# Designing a minibinder against YchF

The target is the bacterial GTP-binding and nucleic acid-binding protein YchF.

Target sequence: MQEVRAWTFKQGMTAPQCAGIIHTDFERGFIRAEVTSYDDYVQYGGESGAKEAGRQRLEGKEYIMQDGDIVHFRFNV

Starting binder: QSEFARLVDKLSDEELHEVMSKFMKENLGEGESLPLEIRASKDGKLYLDAADSDDEEDKKLNKKMKDALREAVKEAQ

Predicted structure:
């Protein structure tokens, strides 16, 4: 498997803070996050299955990122 | 590994920052938003990709974003 670029985040960081590790404007321009937990991703057979089961959550600036989260961010700066 | 991720992988942190800043400035007007996917792994890493979406405006924006990344990679080589 080819190596994939990754950034390191610390436990306790918010979703905007995690996005800000990648690009500083992503933190500043954060609008909202749609979150699928790792457990729901596995249980419902992927992000689409979790969304159809009503498991995907809309989260704001105070959401603390969890290991395994799959997150769709919206940004504008 | 998606094409988006492959393109991101070929850029330095500084190059990625510049292309994304320019892209958002040139392509997002008031009331528009850029969708991105960030996955958090179990080992404390973040991975960036384009957000998969059925929204036609998101699809158009994602295509433009990949074009901007392709151009940035070409200039970096």
């Amino acid at each position: 498997m080819q190596e994939v670029r990754a950034w390191t985040f610390k436990q306790g960081m918010t979703a905007p803070q995690c996005a800000g590790i990648i690009h500083t404007d992503f933190e500043r321009g954060f609008i909202r996050a749609e979150v699928t937990s790792y457990d729901d991703y596995v249980q419902y057979g992927g992000e689409s299955g979790a969304k159809e089961a009503g498991r995907q959550r809309l989260e704001g600036k105070e959401y603390i990122m969890q290991d395994g989260d799959i997150v769709h961010f919206r940004f504008n700066v | 590994q998606s094409e988006f991720a492959r393109l991101v992988d070929k850029l330095s942190d500084e190059e990625l920052h510049e292309v994304m800043s320019k892209f958002m400035k040139e392509n997002l007007g008031e009331g528009e938003s850029l969708p991105l996917e960030i996955r958090a792994s179990k080992d404390g890493k973040l991975y960036l990709d384009a957000a998969d979406s059925d929204d036609e405006e998101d699809k158009k924006l994602n295509k433009k974003m990949k074009d901007a990344l392709r151009e940035a990679v070409k200039e970096a080589q």

All structures and effects on binding described here are a model's predictions, not measurements.

## The binder's first strand

The first design, A40L/S41T, was predicted to impair binding. Binder A40 lay against the target's F9 and formed backbone hydrogen bonds with its G68 and D69. Leucine kept these and reached the target's M65, while position 41 stayed marginal. Farther along the strand, binder E37 lost its hydrogen bond to target H72. The starting binder remained the template, the best design so far and the basis for further mutations.

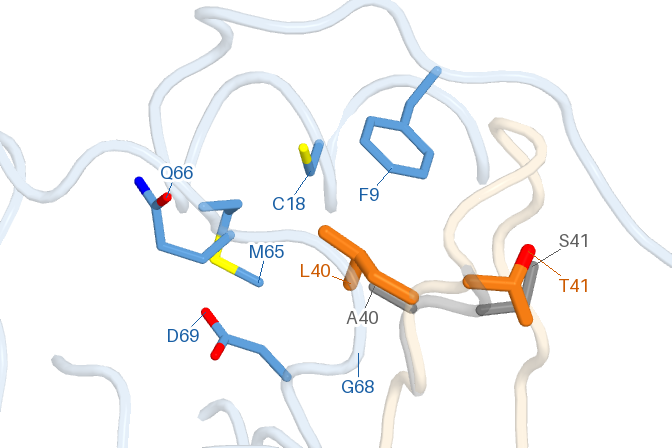
A40L/S41T near target F9, M65, G68 and D69, with old side chains in gray, new ones in orange and target residues in blue. In every panel, a dashed line is a polar contact in that particular model; the discussion ignores those that don't recur across predictions.

With L34W/E37N, computed binding went down. Asparagine replaced a potentially repulsive approach to the target's E47 with a hydrogen bond, but gave up glutamate's contacts with target I70 and H72. Tryptophan reached target F26, while the binder's L28 and G29 let go of target N76. Relieving the like charges was evidently not enough for this pair.

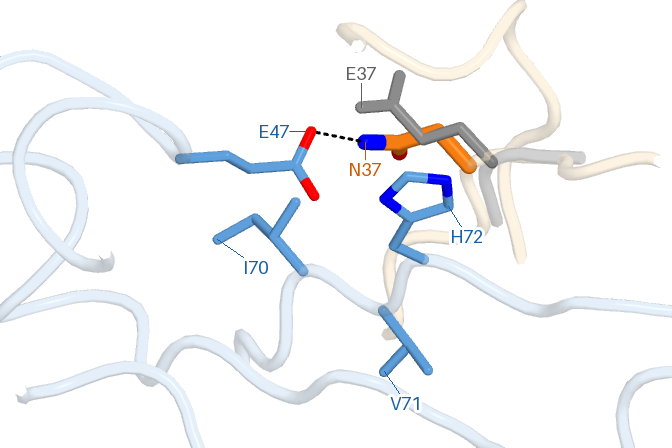
E37N beside target E47, I70 and H72.

L11F/L34M was predicted to improve binding. Position 11 kept its backbone hydrogen bond to target R5. Methionine at 34 retained the backbone pairing with target F75 and added side-chain contact with it. Binder M20 also gained target F26, and binder M24 gained target H23 and F75. Closer packing around these rings may have outweighed the loop contacts lost with target N76, though neither mutation was tested alone. This design became the template.

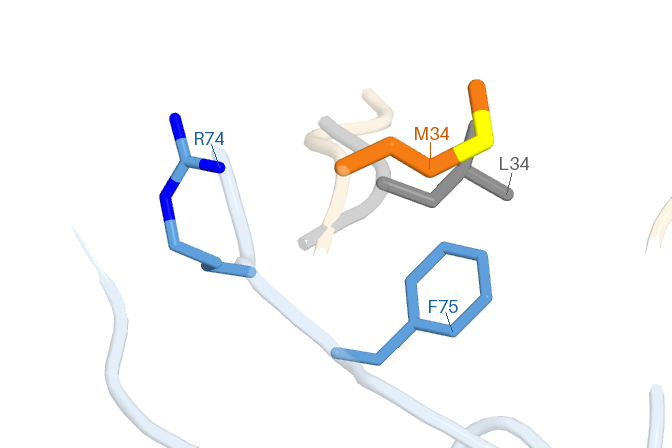
L34M beside target R74 and F75.

Computed binding fell sharply with L36Q/E37V. Binder L36 had nestled among the target's F26, F73 and F75, and polar glutamine made neither those contacts nor the backbone bond to F73. Valine at 37 touched target I70, V71 and H72 but could not hydrogen-bond through its side chain. Binder M34 lost its backbone pairing too, suggesting that this end of the strand had loosened.

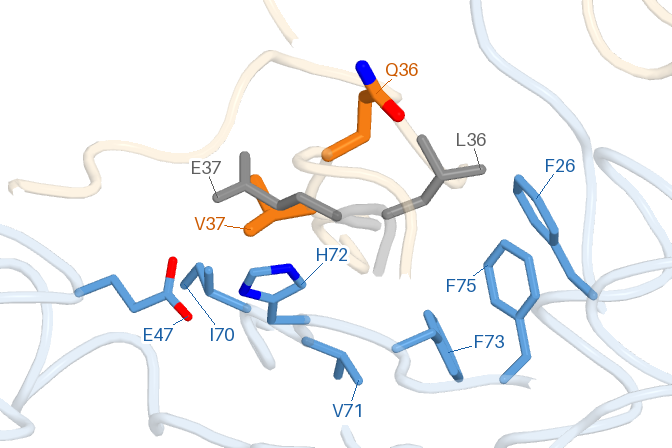
L36Q/E37V among target F26, I70, H72, F73 and F75.

## The strand pair and its surroundings

R39M/A40D was predicted to diminish binding greatly. The model could no longer place the binder reliably, leaving no new contacts to interpret. In the template, R39 had rested against target I70 and A40 against target F9. An acid beside that ring, and near the target's D67 and D69, was plausibly unwelcome.

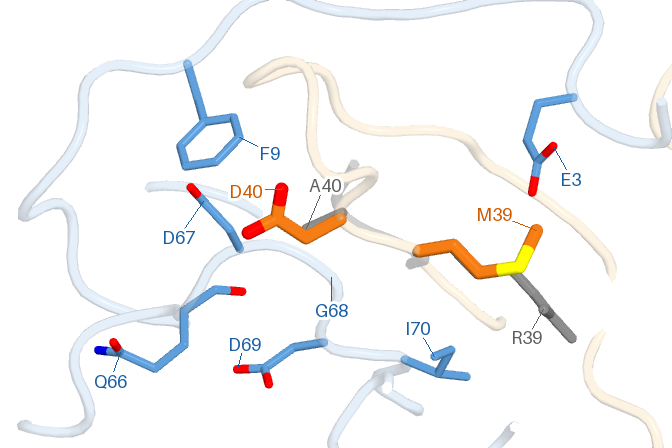
R39M/A40D near target F9, D67, D69 and I70.

For E37L/L48F, the prediction was impaired binding. Leucine at 37 still touched target H72, but lost the hydrogen bond to it and the contact with target I70. Phenylalanine at 48 added target F26 to its existing partners, W7 and I22. Meanwhile binder M20 lost target H23 and F26, so the larger ring may have displaced a neighbor.

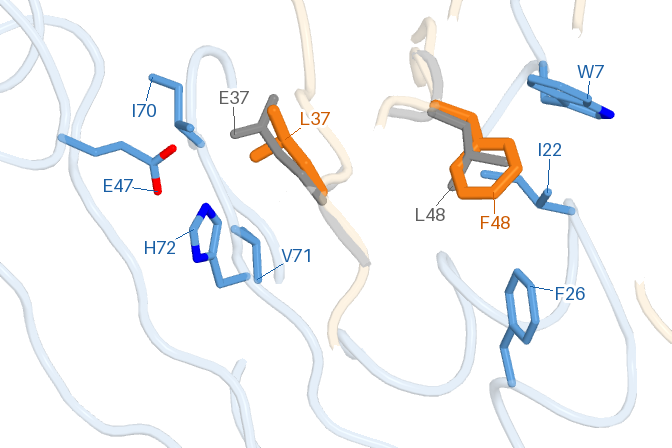
E37L/L48F with target W7, I22, F26, I70 and H72.

M34W/G44S also sent computed binding down. Serine kept the backbone bond to target F9, leaned against that residue and hydrogen-bonded to target Q11. Tryptophan, however, traded side-chain contact with target F75 for F26. Binder M24 lost target D25 and F75, and binder L36 lost target F73, hinting at a disturbed hydrophobic cluster.

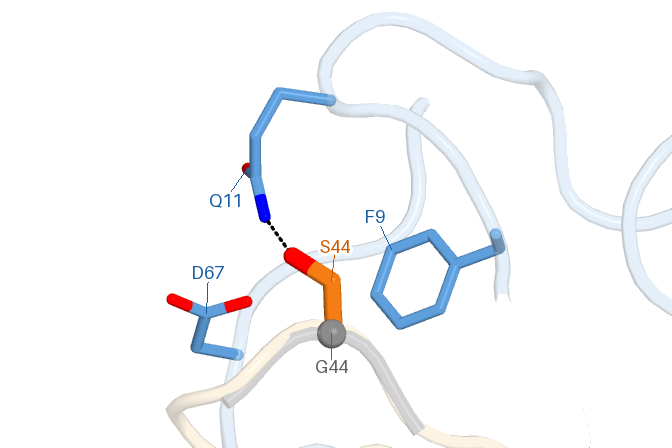
G44S beside target F9 and Q11.

Q1M/M34Y was predicted to diminish binding. Position 1 touched target V4 as before, whereas tyrosine at 34 kept only the backbone pairing with target F75. Binder M24 and L36 lost the same contacts as in the preceding design. This recurrence suggested that a bulky ring at 34 fitted less well than flexible methionine.

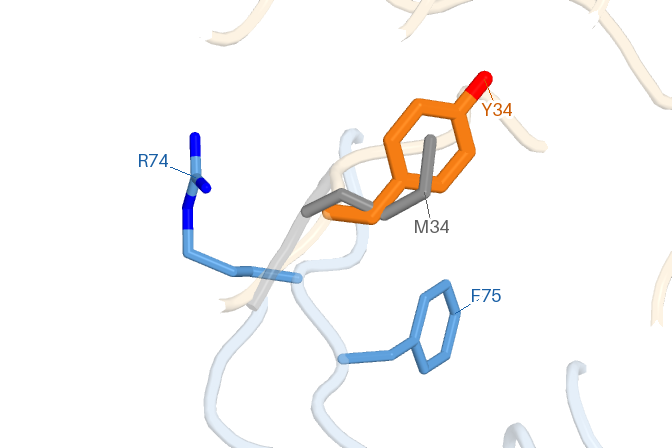
M34Y beside target R74 and F75.

With A40E/Y47R, computed binding dropped steeply, and no dependable binding arrangement emerged. The design again put an acid by the target's F9 and D69. It also replaced a tyrosine lying along target V4, R5 and A6 with a positive charge that R5 might repel. Either mutation could have been responsible.

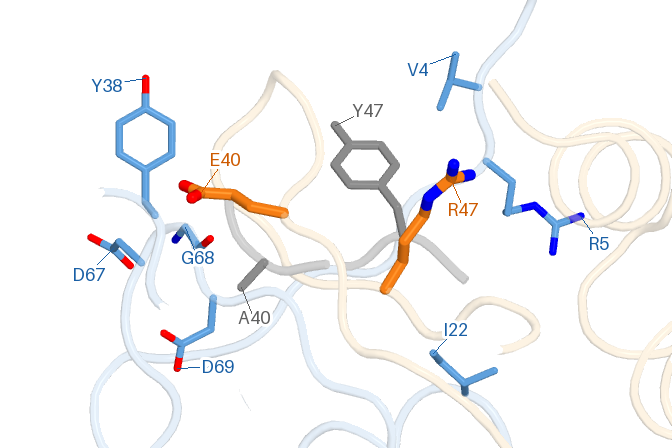
A40E/Y47R laid onto the earlier design's pose, near target V4, R5, D67 and D69.

## The N terminus and helices

Q1R/M24Y was predicted to impair binding severely. Arginine preserved the contact with target V4. Binder M24 had spanned the target's H23, D25, F26, F75 and V77, but tyrosine missed H23 and D25. Binder M20 and L28 also lost contacts, as might happen if a rigid ring nudged the second helix out of place.

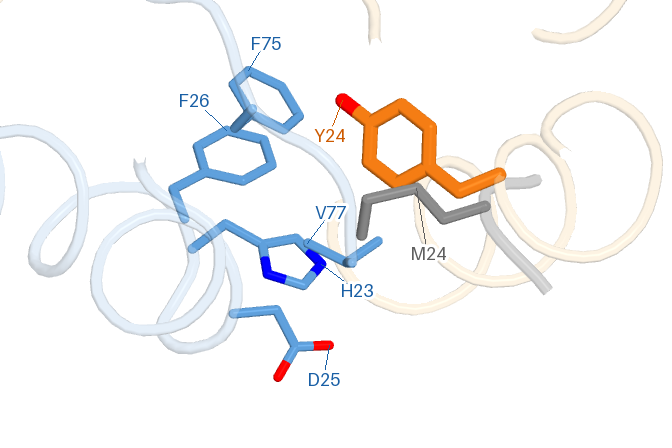
M24Y among target H23, D25, F26, F75 and V77.

Computed binding declined with Q1N/D9R. The shorter asparagine no longer held target V4. Arginine at 9 touched target V4 and R5, but its hydrogen bond went to the backbone of target E3 instead of R5. Swapping an acid for a base next to R5 may have been unfavorable as well.

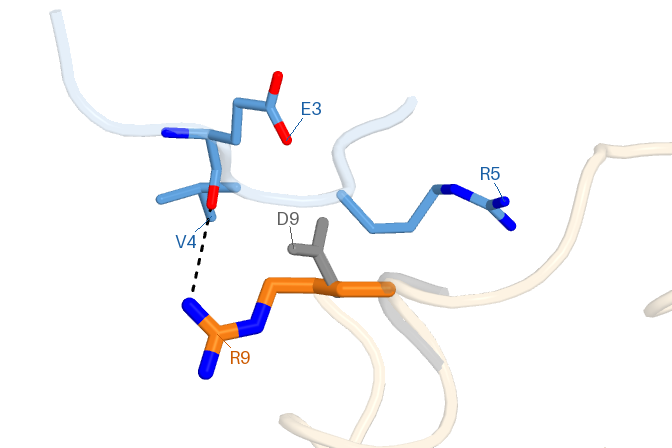
D9R beside target E3, V4 and R5.

S21A/L28K was predicted to diminish binding substantially. Alanine removed the hydroxyl that had hydrogen-bonded to target H23, while lysine maintained leucine's contact with target V77. Binder M24 lost target H23 and F75, and binder S33 lost its hydrogen bond to target R74. The effects thus appeared to spread through both the helix and the following loop.

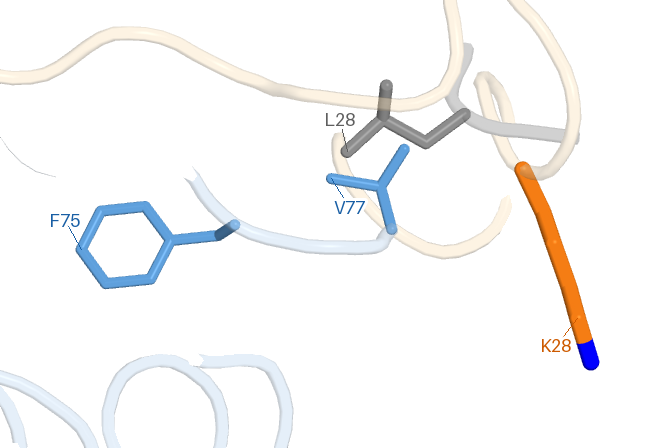
L28K near target F75 and V77.

## The first strand and second helix

L36Y/R39Q brought a large fall in computed binding. Glutamine still touched target I70. Tyrosine retained target F26 and F75 and the backbone bond to F73, but lost side-chain contact with F73. Binder M24, L28 and M34 each shed contacts too, suggesting that this aromatic pocket accommodated leucine better than another ring.

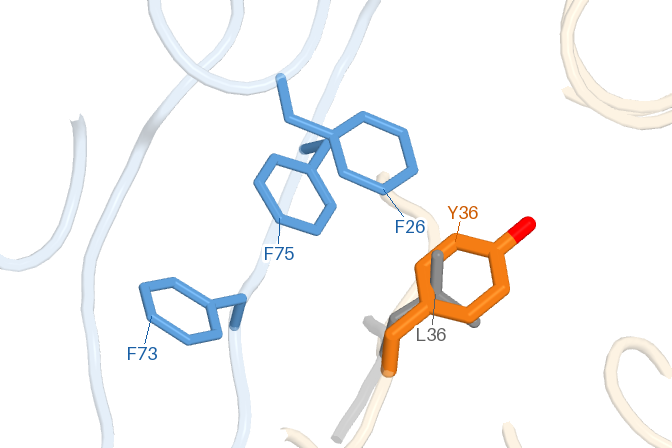
L36Y among target F26, F73 and F75.

H17P/G44Q was predicted to impair binding strongly. Proline touched target W7, I22 and H23 but lost the backbone hydrogen bond to H23. Glutamine added contacts with target F9 and Q11. Binder E18 and S21 found new polar partners, while binder L16 lost target W7 and binder M20 lost target H23. Proline lacks a backbone NH and often distorts helices, which could explain this rearrangement.

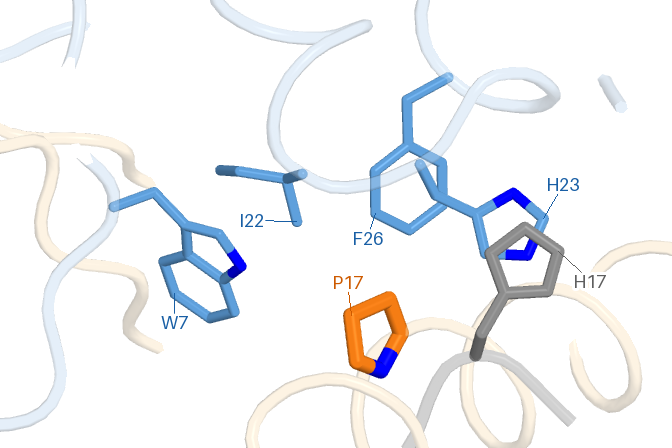
H17P near target W7, I22 and H23, with the old binder laid onto the new pose.

Under L16P/A40L, computed binding again went far down. Leucine at 40 reached target M65, as it had earlier. Proline at 16 gave up target W7, and the binder also lost D13's salt bridge to target R5 and H17's backbone bond to target H23. The drop was larger than with A40L/S41T, pointing to helix disruption, although the templates differed.

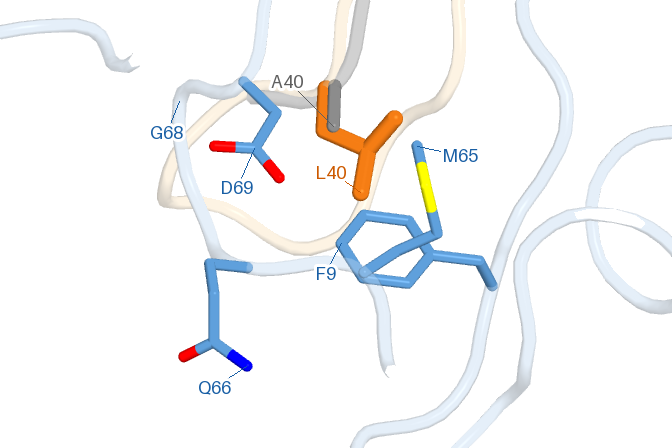
A40L beside target F9, M65, G68 and D69.

L36F/R39H was predicted to diminish binding markedly. Histidine kept target I70 and added target Y41. Phenylalanine retained only target F26, losing F73 and F75 along with the backbone pairing, and binder E37 lost its hydrogen bond to target H72. Being hydrophobic was apparently insufficient at 36, where shape seemed to matter too.

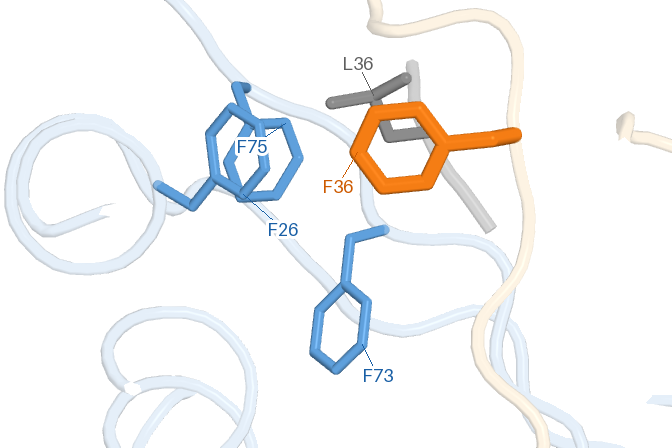
L36F among target F26, F73 and F75.

## The loops and the helix edges

For A51V/D52N, computed binding went down considerably. Valine touched target H72 just as alanine had, and position 52 went from grazing H72 to having no consistent partner. More distant binder residues M20, M24 and L28 lost some contacts, but the local changes did not explain so large an effect.

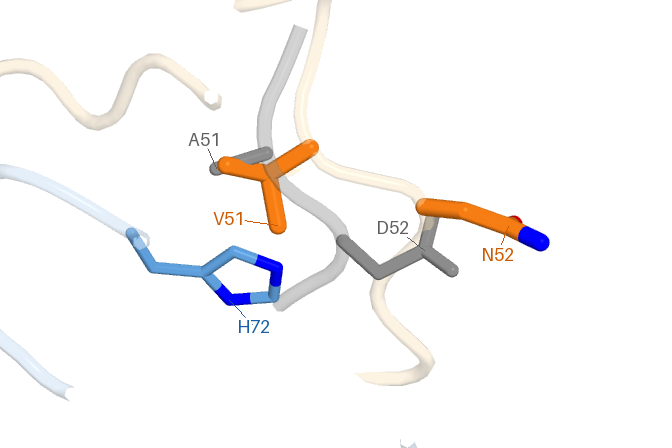
A51V/D52N near target H72.

D13W/E32N was predicted to impair binding heavily. Tryptophan lay against target R5 and W7 at the expense of the salt bridge to R5, and binder Y47 lost contact with that arginine too. Position 32 remained peripheral. The likeliest reading was that added surface could not replace the charge pair.

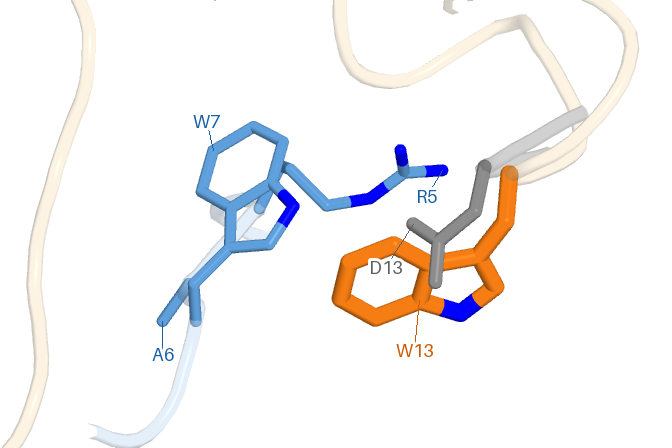
D13W beside target R5, A6 and W7.

M24L/P35V was predicted to boost binding. Leucine kept target D25, F75 and V77 while releasing H23 and F26. Proline at 35 had only skimmed the target, whereas valine settled against its H72 and F73, and binder R39 gained target Y41. Valine is well suited to strands and may have steadied this one, though its contribution could not be separated from leucine's. This design became the template.

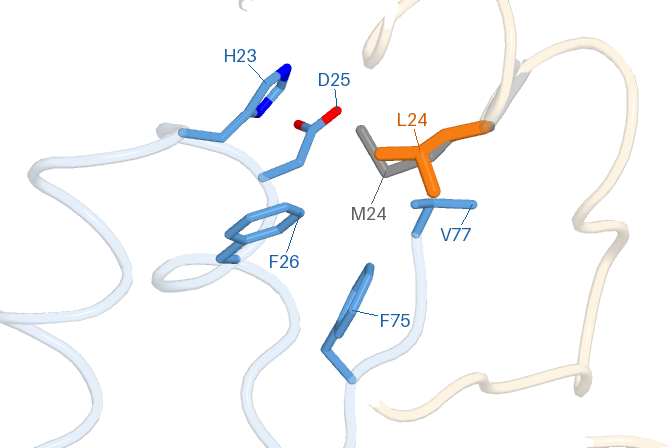
M24L among target H23, D25, F26, F75 and V77.

## What YchF wants from a binder

The best design carried L11F/M24L/L34M/P35V and was predicted to improve binding over the start, with a confidently modelled interface.

Final binder: QSEFARLVDKFSDEELHEVMSKFLKENLGEGESMVLEIRASKDGKLYLDAADSDDEEDKKLNKKMKDALREAVKEAQ

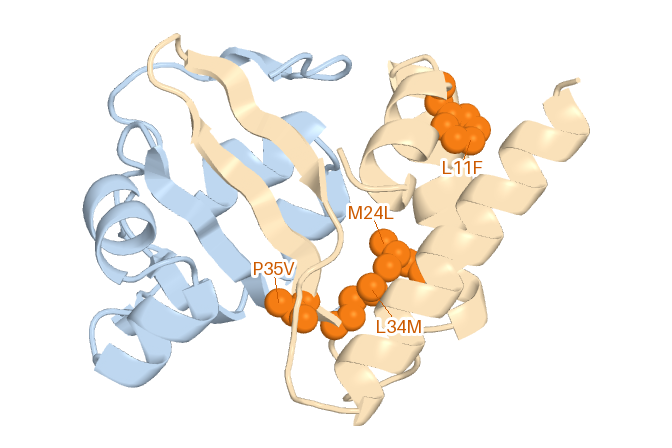
The final complex, with the target in pale blue, the binder in pale orange and side chains that differ from the start as orange spheres.

The predictions favor a binder that pairs its backbone with the target along two strands. Binder positions 34, 36, 38 and 40 run along the target from F75 back to G68, while 44 and 46 pair with target F9 and W7.

Around the target's F26, F73 and F75, they favor nonaromatic hydrophobic side chains: leucine at binder positions 24 and 36, methionine at 34 and valine at 35. Binder I38, L46 and L48 extend this hydrophobic surface toward target I22 and W7. Alanine appears to suit position 40, and phenylalanine at 11 accompanied a predicted gain without a clear role of its own.

The favored polar residues are binder D9 and D13 at target R5, H17 and S21 at target H23, and E37 at target H72, despite the nearby target E47.

The predictions argue against aromatic rings at binder positions 24, 34 and 36, a polar residue at 36, acids or extra bulk at 40, and proline at 16 or 17. Since mutations came in pairs, these preferences are inferences, best supported where several variants agreed.